Scientist: The target is a bacterial cytotoxin, possibly just one domain of it, and the binder is a nanobody. The site spans helices, a strand and adjoining loops.

The target's sequence is: MSILRLKMSDETADLIRSLHPDIKRKIKAALQTVLSDPLSGKALKDELEGLQSFKVGKFRVIYKTTKDKGVIEVVTIGPRKTIYEETFRLLKRGKL

The starting nanobody is: EVQLVESGGGLVQAGGSLRLSCVASGINIGKETLAWYRQPPGNERDWVATILVDFTFYADSVKGRFTVSRDNAKNTLYLQMNSLEPEDTATYYCWDSNNNIWGQGTLVTVSS

Modelled complex:
């Protein structure tokens, strides 16, 4: 197994802590898959270029891989219906 | 300033157990992504385990034998190592992914 480097904000970590246990288990599995194969998520386009989205049922894990130090940064996690709007809001605030 | 200090290493017979501690200062350990790495003699530093939020991840070589955990009240990260084997002999390091800070390490020697 390659080096396991994950980064996320306190806000994202708190959101994960609040999720139903069944969803948390699926998100854990998704993070393991992303760490093993960072290209497994769908590459996003336009204003969100450079980010990837991994499907977890009705949820999405938005992440990016930084070339510096081989880090995978989990940008945000949330329901499919609102995730891209939330991601765009984070981009506008310079939180990406 | 962020500082990590490992302890609990020592000499133990194969099949035995040890618990390593990593006491943190300058950070809230409950909010960090933290990991244990180990460096066997004459080898590169290898990943052992990570704690991220409530999730724990393990290298295949230690899965089922090692358990990573944290105690937020004591600001301490633990590694419980059971069923130790001679190949677990290494200097064990605790690492804070967010700040890229390493401890100084604690030596574990497992004798046959």
């Amino acid at each position: 197994m390659s080096i396991l480097r994950l980064k996320m904000s306190d806000e994202t970590a708190d959101l994960i802590r609040s999720l139903h246990p069944d969803i948390k288990r699926k998100i854990k599995a998704a993070l393991q898959t992303v760490l093993s194969d960072p290209l497994s998520g769908k590459a996003l386009k336009d204003e969100l270029e450079g980010l990837q989205s991994f499907k977890v049922g009705k949820f999405r894990v938005i992440y990016k891989t930084t070339k510096d130090k081989g880090v995978i940064e989990v940008v945000t996690i949330g329901p499919r219906k609102t995730i891209y709007e939330e991601t765009f809001r984070l981009l506008k605030r310079g939180k990406l | 300033e962020v500082q990590l200090v490992e302890s609990g290493g020592g000499l133990v017979q194969a099949g035995g157990s040890l618990r390593l501690s990593c006491v943190a200062s300058g950070i809230n350990i409950g909010k960090e992504t933290l990991a244990w790495y180990r460096q066997p003699p004459g080898n590169e530093r290898d990943w052992v385990a990570t704690i991220l939020v409530d999730f724990t991840f393990y290298a295949d070589s230690v899965k089922g034998r090692f358990t990573v955990s944290r105690d937020n009240a004591k600001n301490t990260l633990y590694l419980q190592m059971n069923s130790l084997e001679p190949e677990d002999t290494a200097t064990y390091y605790c690492w804070d992914s967010n700040n890229n800070i390493w401890g100084q390490g604690t030596l574990v020697t497992v004798s046959s």

How should I read the comparisons?

Colleague: All structures and binding effects here are computed predictions, not laboratory measurements. Numbering runs sequentially along each chain, without an antibody scheme. Every mutation is in the binder, and each design is built on and compared with the best so far, called the reference.

Scientist: Is binding preserved, improved or reduced with isoleucine in place of Thr33, in CDR1?

Colleague: Predicted binding improves, and this becomes the reference. Threonine only grazes the target's Leu6, whereas isoleucine rests against Leu6, Lys7 and Met8. A larger, nonpolar side chain probably suits this largely hydrophobic patch. The binder's Asn98 also gains a hydrogen bond to the target's Met8 backbone.

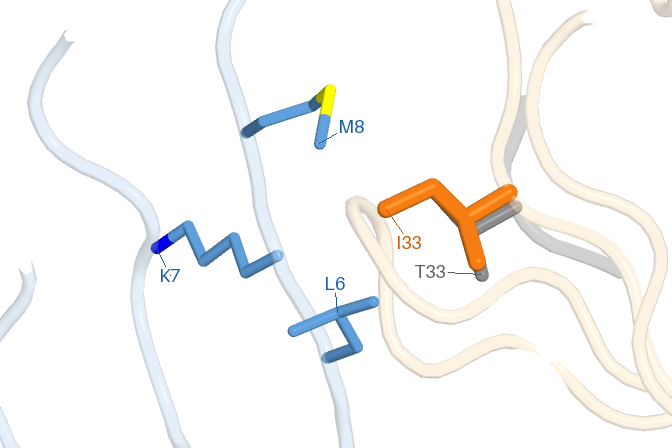
Isoleucine (orange) in place of Thr33 (gray), with target Leu6, Lys7 and Met8 in blue. The close-ups each come from a single predicted structure, whose polar contacts are dashed; only those that persist from model to model count as bonds in the text.

Scientist: Could you say whether the binder attaches better with phenylalanine in place of Ser97, in CDR3?

Colleague: No, it is predicted to attach far less well. Serine hydrogen-bonds to the backbone of the target's Leu6, and phenylalanine yields no reliable model of the complex. The ring lacks a hydroxyl and may be too bulky so near the strand.

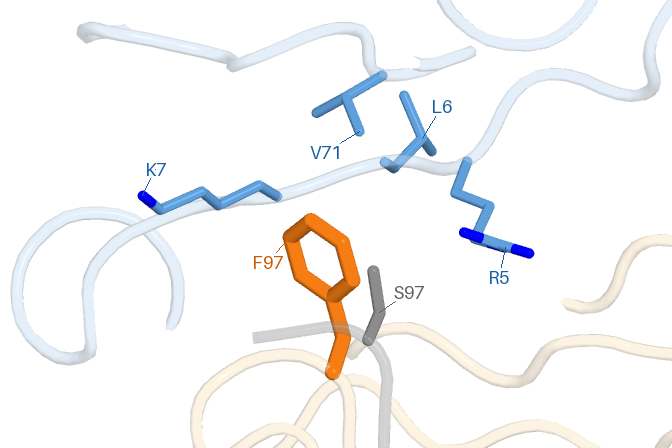
Phenylalanine in place of Ser97, with target Arg5, Leu6 and Lys7.

Scientist: Does the nanobody bind better with leucine in place of Phe57, in CDR2?

Colleague: Yes, modelled binding is better, so leucine stays. It keeps phenylalanine's contact with target Lys28 but drops Gln32. Binder Tyr37 gains contacts with target Leu4 and Arg5, and binder Trp47 with target Leu35. Binder Lys31 loses a salt bridge, while binder Glu32 escapes the like charge of target Asp10. The smaller side chain may let the whole nanobody settle differently.

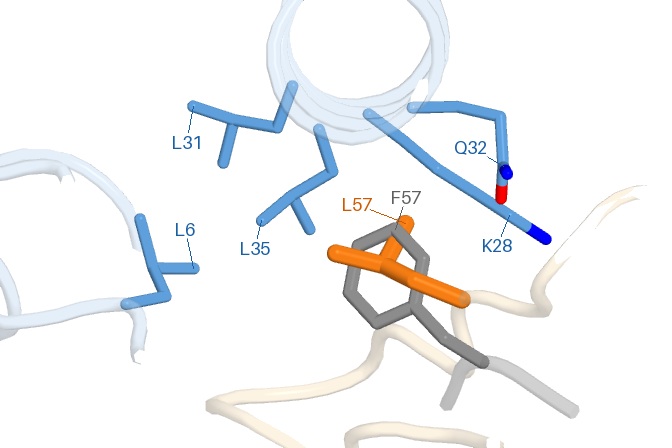
Leucine in place of Phe57, with target Lys28, Gln32 and Leu35.

Scientist: Is binding preserved, improved or reduced with leucine in place of Phe55, also in CDR2?

Colleague: Reduced, in the prediction. Phenylalanine lies against the target's Ile16, Lys24, Ile27, Lys28 and Leu31. Leucine reaches only the lysines, so lost hydrophobic packing is a plausible cost in this setting.

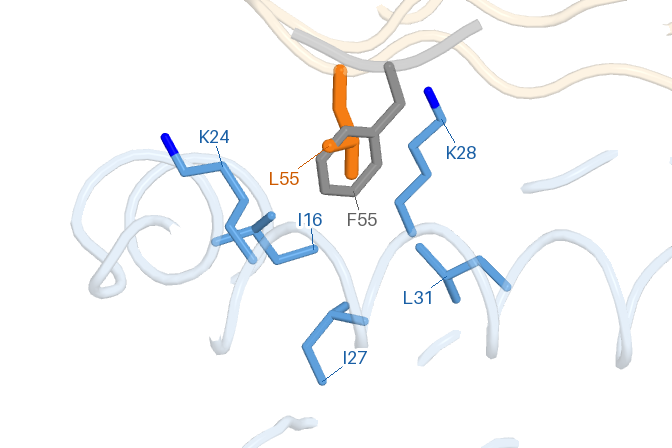
Leucine in place of Phe55, with target Ile16, Lys24, Ile27, Lys28 and Leu31.

Scientist: Does it attach better with tyrosine in place of Phe55?

Colleague: No, it is expected to attach far less well, and no dependable bound structure emerges. Tyrosine adds only a hydroxyl, but burying that polar group in phenylalanine's greasy pocket could be costly.

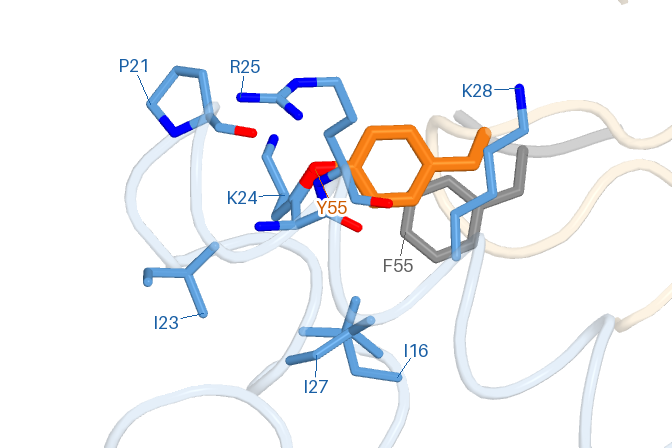
Tyrosine in place of Phe55, with target Ile16, Lys24, Ile27 and Lys28.

Scientist: Is binding better with tyrosine in place of Leu52 and aspartate in place of Thr56, both in CDR2?

Colleague: No, computed binding is far worse. In the reference, leucine touches the target's Leu6 and Met8, while threonine skims its Lys28. The mutant cannot be placed with confidence. Crowding by tyrosine is possible, but the mutations' effects aren't separated.

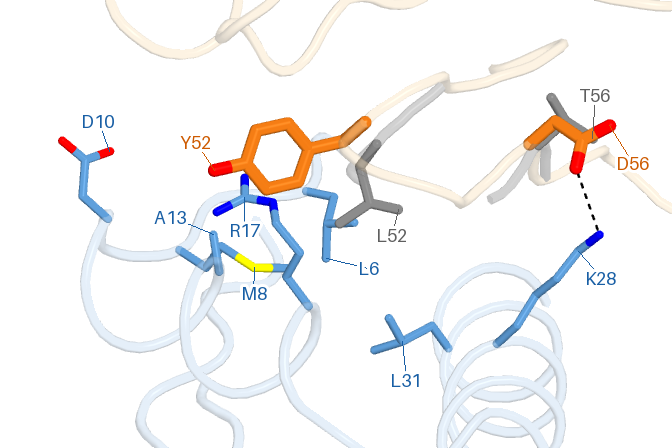
Tyrosine in place of Leu52 and aspartate in place of Thr56, with target Leu6, Met8 and Lys28.

Scientist: What happens to binding with histidine in place of Ser97?

Colleague: It is predicted to fall sharply, with no trustworthy complex. Histidine can form hydrogen bonds, so polarity alone seems insufficient to replace serine beside the target's Leu6 backbone. Size probably matters.

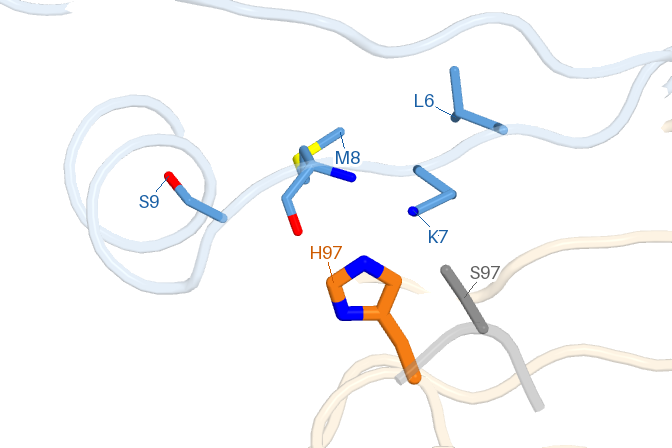
Histidine in place of Ser97, with target Leu6, Lys7 and Met8.

Scientist: Could you say whether it attaches better with glutamate in place of Thr56 and aspartate in place of Asn100?

Colleague: Yes, it attaches better in the model, and both carry forward. In CDR3, aspartate turns a hydrogen bond with target Arg5 into a salt bridge. Glutamate, like threonine, hardly reaches target Lys28. The backbone of binder Ser97 also gains a hydrogen bond to target Lys7. Charge pairing is a likely contributor, though neither mutation is isolated.

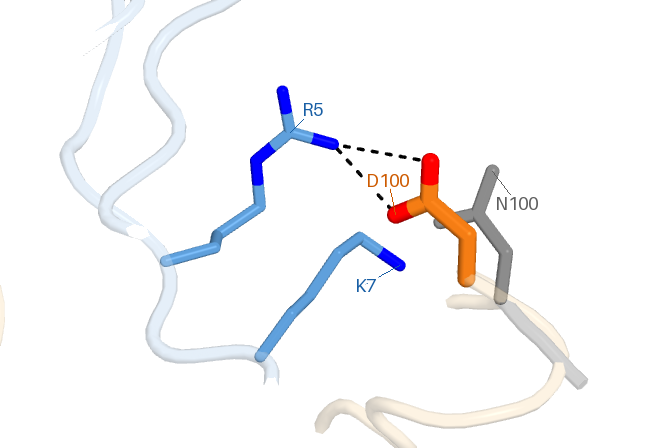
Aspartate in place of Asn100, with target Arg5 and Lys7.

Scientist: Does it bind better with tryptophan in place of Val53 and glutamine in place of Asp54, in CDR2?

Colleague: No, predicted binding is worse. Tryptophan keeps valine's contact with target Arg17 and adds Ile16, but neutral glutamine gives up the salt bridge to target Lys24. Binder Phe55 also loses target Leu31. Those losses may outweigh the extra packing.

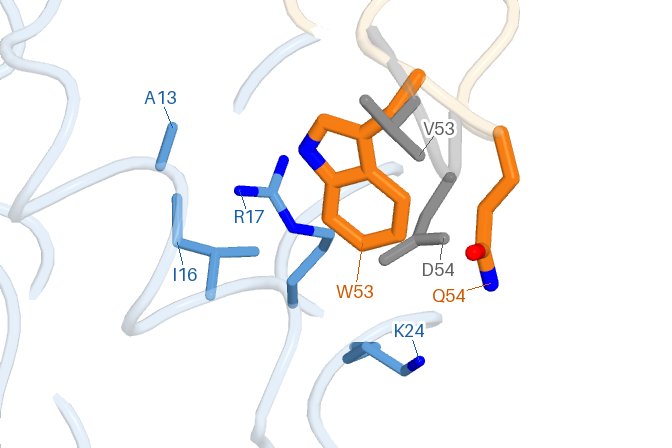
Tryptophan in place of Val53 and glutamine in place of Asp54, with target Ile16, Arg17 and Lys24.

Scientist: Is binding preserved, improved or reduced with valine in place of Leu52 and leucine in place of Phe55?

Colleague: Improved, by prediction, making this the reference. Valine retains the contact with target Met8, while leucine keeps only Ile16 and Lys28 of the ring's partners. Binder Asp54 gains packing against target Lys24, and binder Glu56 a backbone hydrogen bond to target Lys28. Leucine alone fares worse in an earlier reference, so its effect seems to depend on its neighbours, perhaps through a shift of the loop.

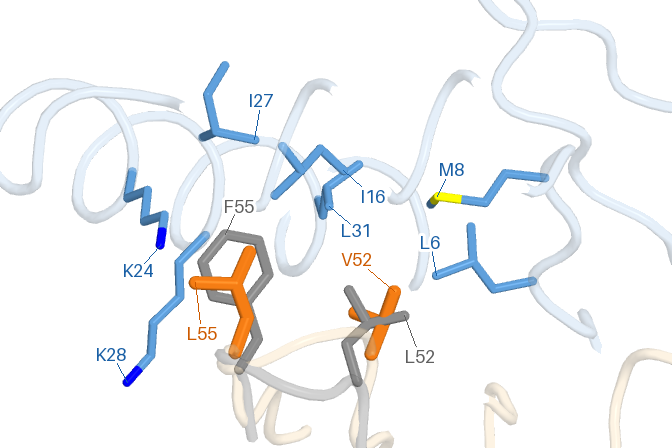
Valine in place of Leu52 and leucine in place of Phe55, with target Met8, Ile16 and Lys28.

Scientist: Would it attach better with glutamine in place of Ile33?

Colleague: No, modelled attachment is far weaker. Glutamine still touches target Met8 and even adds a hydrogen bond to its backbone, while binder Ser97 loses its bond to target Lys7. The contacts don't readily explain so large a drop.

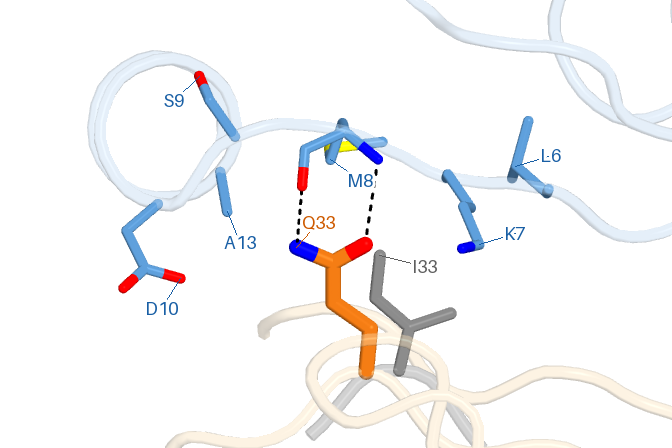
Glutamine in place of Ile33, with target Leu6, Lys7 and Met8.

Scientist: Does it bind better with tryptophan in place of Leu55 and tyrosine in place of Glu56?

Colleague: No, it is expected to bind worse. Tryptophan regains the target's Lys24, Ile27 and Leu31, but the backbone hydrogen bond from binder position 56 to target Lys28 disappears, as does binder Asp54's packing on target Lys24. Filling the pocket more fully is apparently not enough.

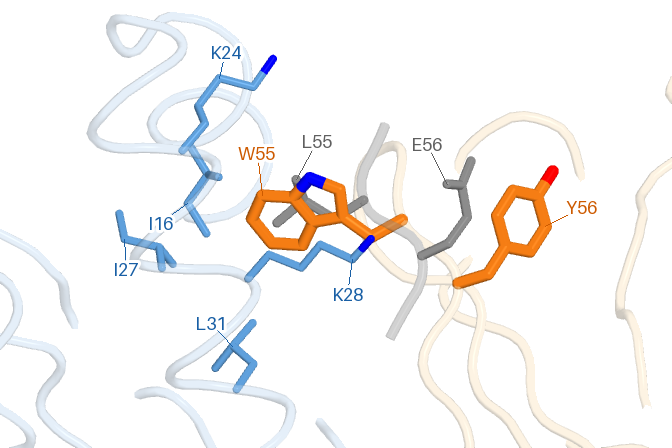
Tryptophan in place of Leu55 and tyrosine in place of Glu56, with target Lys24, Ile27, Lys28 and Leu31.

Scientist: How does binding change with aspartate in place of Glu32 and arginine in place of Val53?

Colleague: It is predicted to improve, and both join the reference. Arginine keeps valine's packing against the target's Ala13 and Arg17, adding salt bridges to its Asp10 and Asp14 and a hydrogen bond to the Asp10 backbone. Binder position 32 has no steady contact before or after. That suggests arginine complements the acidic patch, although a contribution from aspartate can't be excluded.

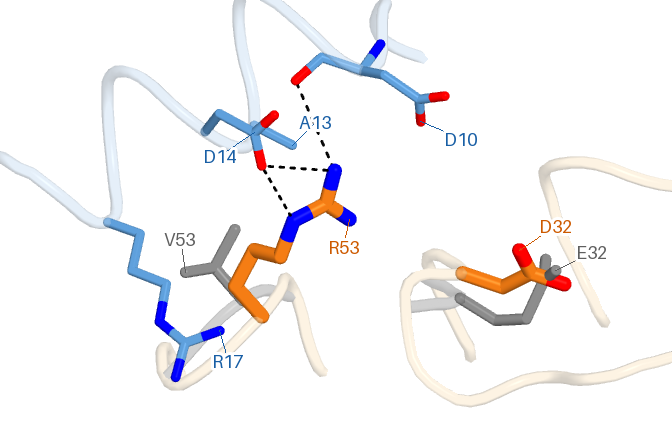
Aspartate in place of Glu32 and arginine in place of Val53, with target Asp10, Ala13, Asp14 and Arg17.

Scientist: Could you say whether it attaches better with lysine in place of Ile33 and glycine in place of Asp100?

Colleague: No, far less well in the prediction, which finds no convincing arrangement. Lysine brings a charge to where isoleucine meets target Met8, and glycine cannot make aspartate's salt bridge to target Arg5. Either could be responsible.

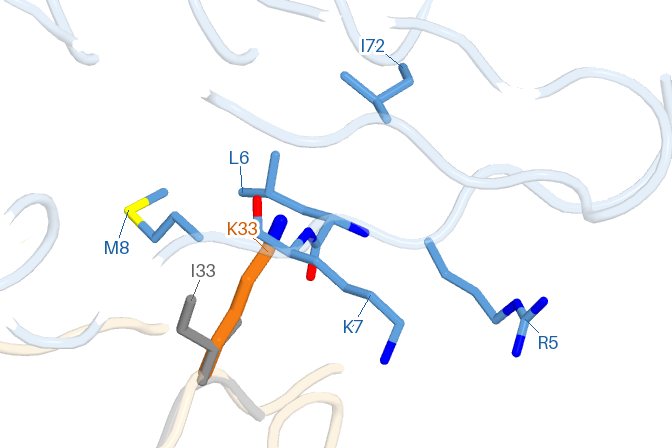
Lysine in place of Ile33, laid onto the reference's pose, with target Arg5, Leu6 and Met8.

Scientist: Is binding better with glycine in place of Asp54 and arginine in place of Ser97?

Colleague: No, computed binding is far worse, and the binder's placement is uncertain. Glycine removes the charge paired with target Lys24, while arginine puts a long side chain where serine bonds to target Leu6 and Lys7. Both could hurt.

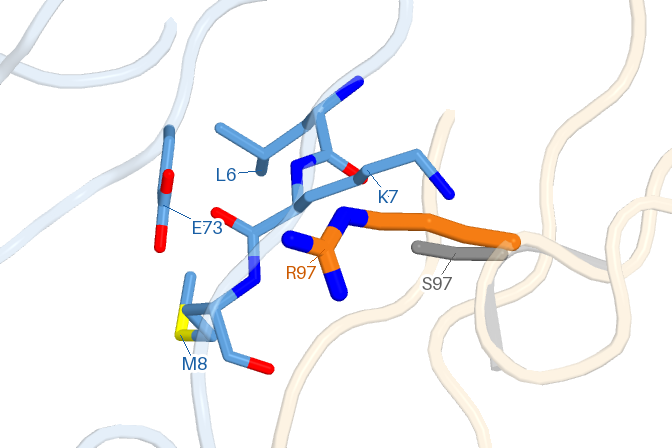
Arginine in place of Ser97, laid onto the reference's pose, with target Leu6, Lys7 and Met8.

Scientist: Is binding preserved, improved or reduced with aspartate in place of Ile33 and glutamine in place of Ser97?

Colleague: Reduced, as modelled. Aspartate loses isoleucine's packing against target Met8. Glutamine keeps the hydrogen bond to target Leu6 and touches Arg5, but the bond to Lys7 goes. Among other rearrangements, binder Arg53 loses its salt bridge to target Asp14. The cost may be spread across these changes.

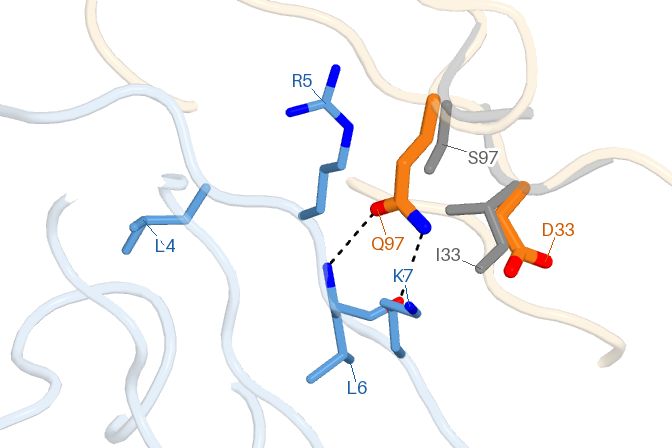
Aspartate in place of Ile33 and glutamine in place of Ser97, with the old binder laid onto the new pose beside target Arg5, Leu6 and Lys7.

Scientist: Does it attach better with tyrosine in place of Val52?

Colleague: No, predicted attachment is far weaker, without a credible bound structure. Valine fits against the target's Met8 and Ala13, where a ring probably lacks room. This agrees with the earlier paired design containing tyrosine here.

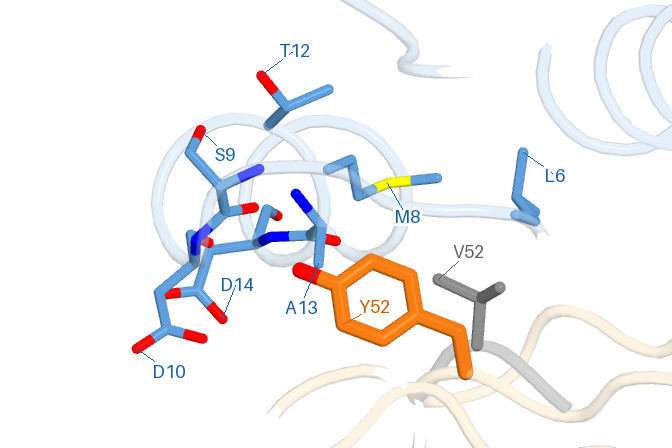
Tyrosine in place of Val52, laid onto the reference's pose, with target Leu6, Met8 and Ala13.

Scientist: Does it bind better with tyrosine in place of Asp54?

Colleague: No, it is expected to bind far worse, and no reliable complex appears. Tyrosine cannot reproduce aspartate's salt bridge to target Lys24. The designs with glutamine or glycine here also fall behind, which suggests the charge matters.

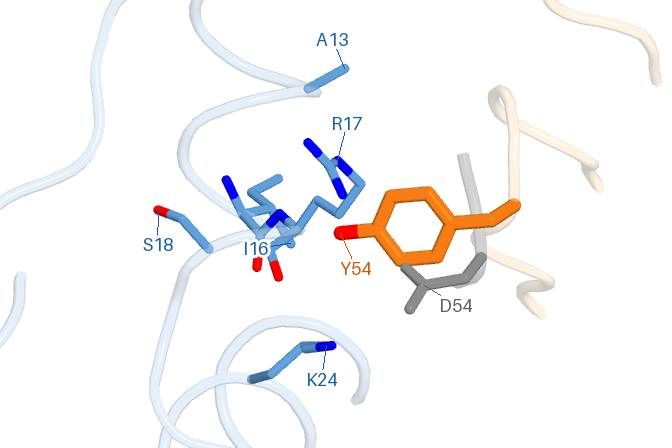
Tyrosine in place of Asp54, with target Ile16, Arg17 and Lys24.

Scientist: Is binding preserved, improved or reduced with aspartate in place of Glu56?

Colleague: Preserved, with predicted binding about the same, so the reference keeps glutamate. Aspartate retains the backbone hydrogen bond to target Lys28 and adds a salt bridge to it. The contacts don't show why that brings no clear gain.

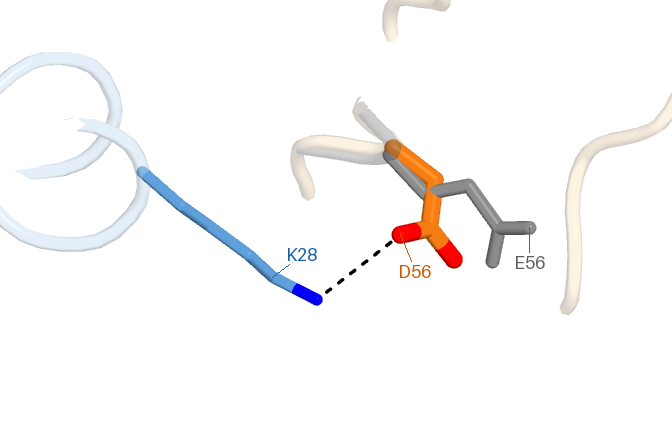
Aspartate in place of Glu56, with target Lys28.

Scientist: Which design is best overall?

Colleague: The one carrying Asp32, Ile33, Val52, Arg53, Leu55, Glu56, Leu57 and Asp100, which is predicted to bind far better than the start, with a confidently modelled interface.

Its sequence is: EVQLVESGGGLVQAGGSLRLSCVASGINIGKDILAWYRQPPGNERDWVATIVRDLELYADSVKGRFTVSRDNAKNTLYLQMNSLEPEDTATYYCWDSNNDIWGQGTLVTVSS

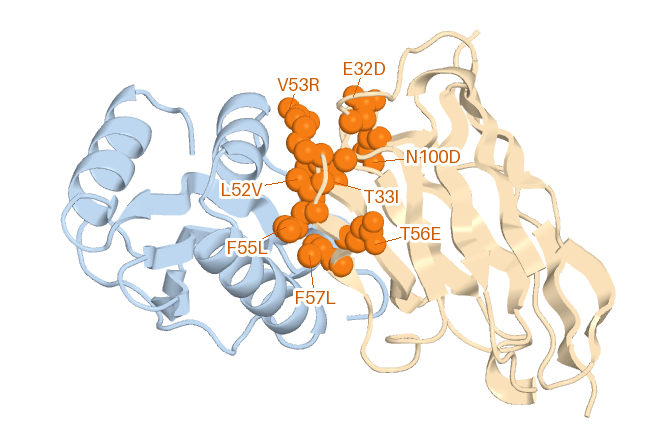
The whole final complex, with the target pale blue, the binder pale orange and side chains that differ from the start as orange spheres.

Scientist: What does this target want from a binder?

Colleague: Along the target's strand and adjoining loops, the predictions favor nonpolar Ile33 against target Met8, small Ser97 bonding to target Leu6 and Lys7, and acidic Asp100 beside target Arg5. The binder's Tyr37, Trp95 and Trp102 add aromatic packing there.

On the helices, they favor matched charges, with binder Arg53 facing target Asp10 and Asp14, and binder Asp54 facing target Lys24. Modest hydrophobic side chains work together at binder positions 52, 55 and 57, though leucine at 55 depends on its setting. Position 56 bonds through its backbone and accepts either acid.

In the binder, the predictions argue against polar or charged replacements for Ile33, bulky residues at 97, tyrosine at 52 or 55, and losing the acid at 54.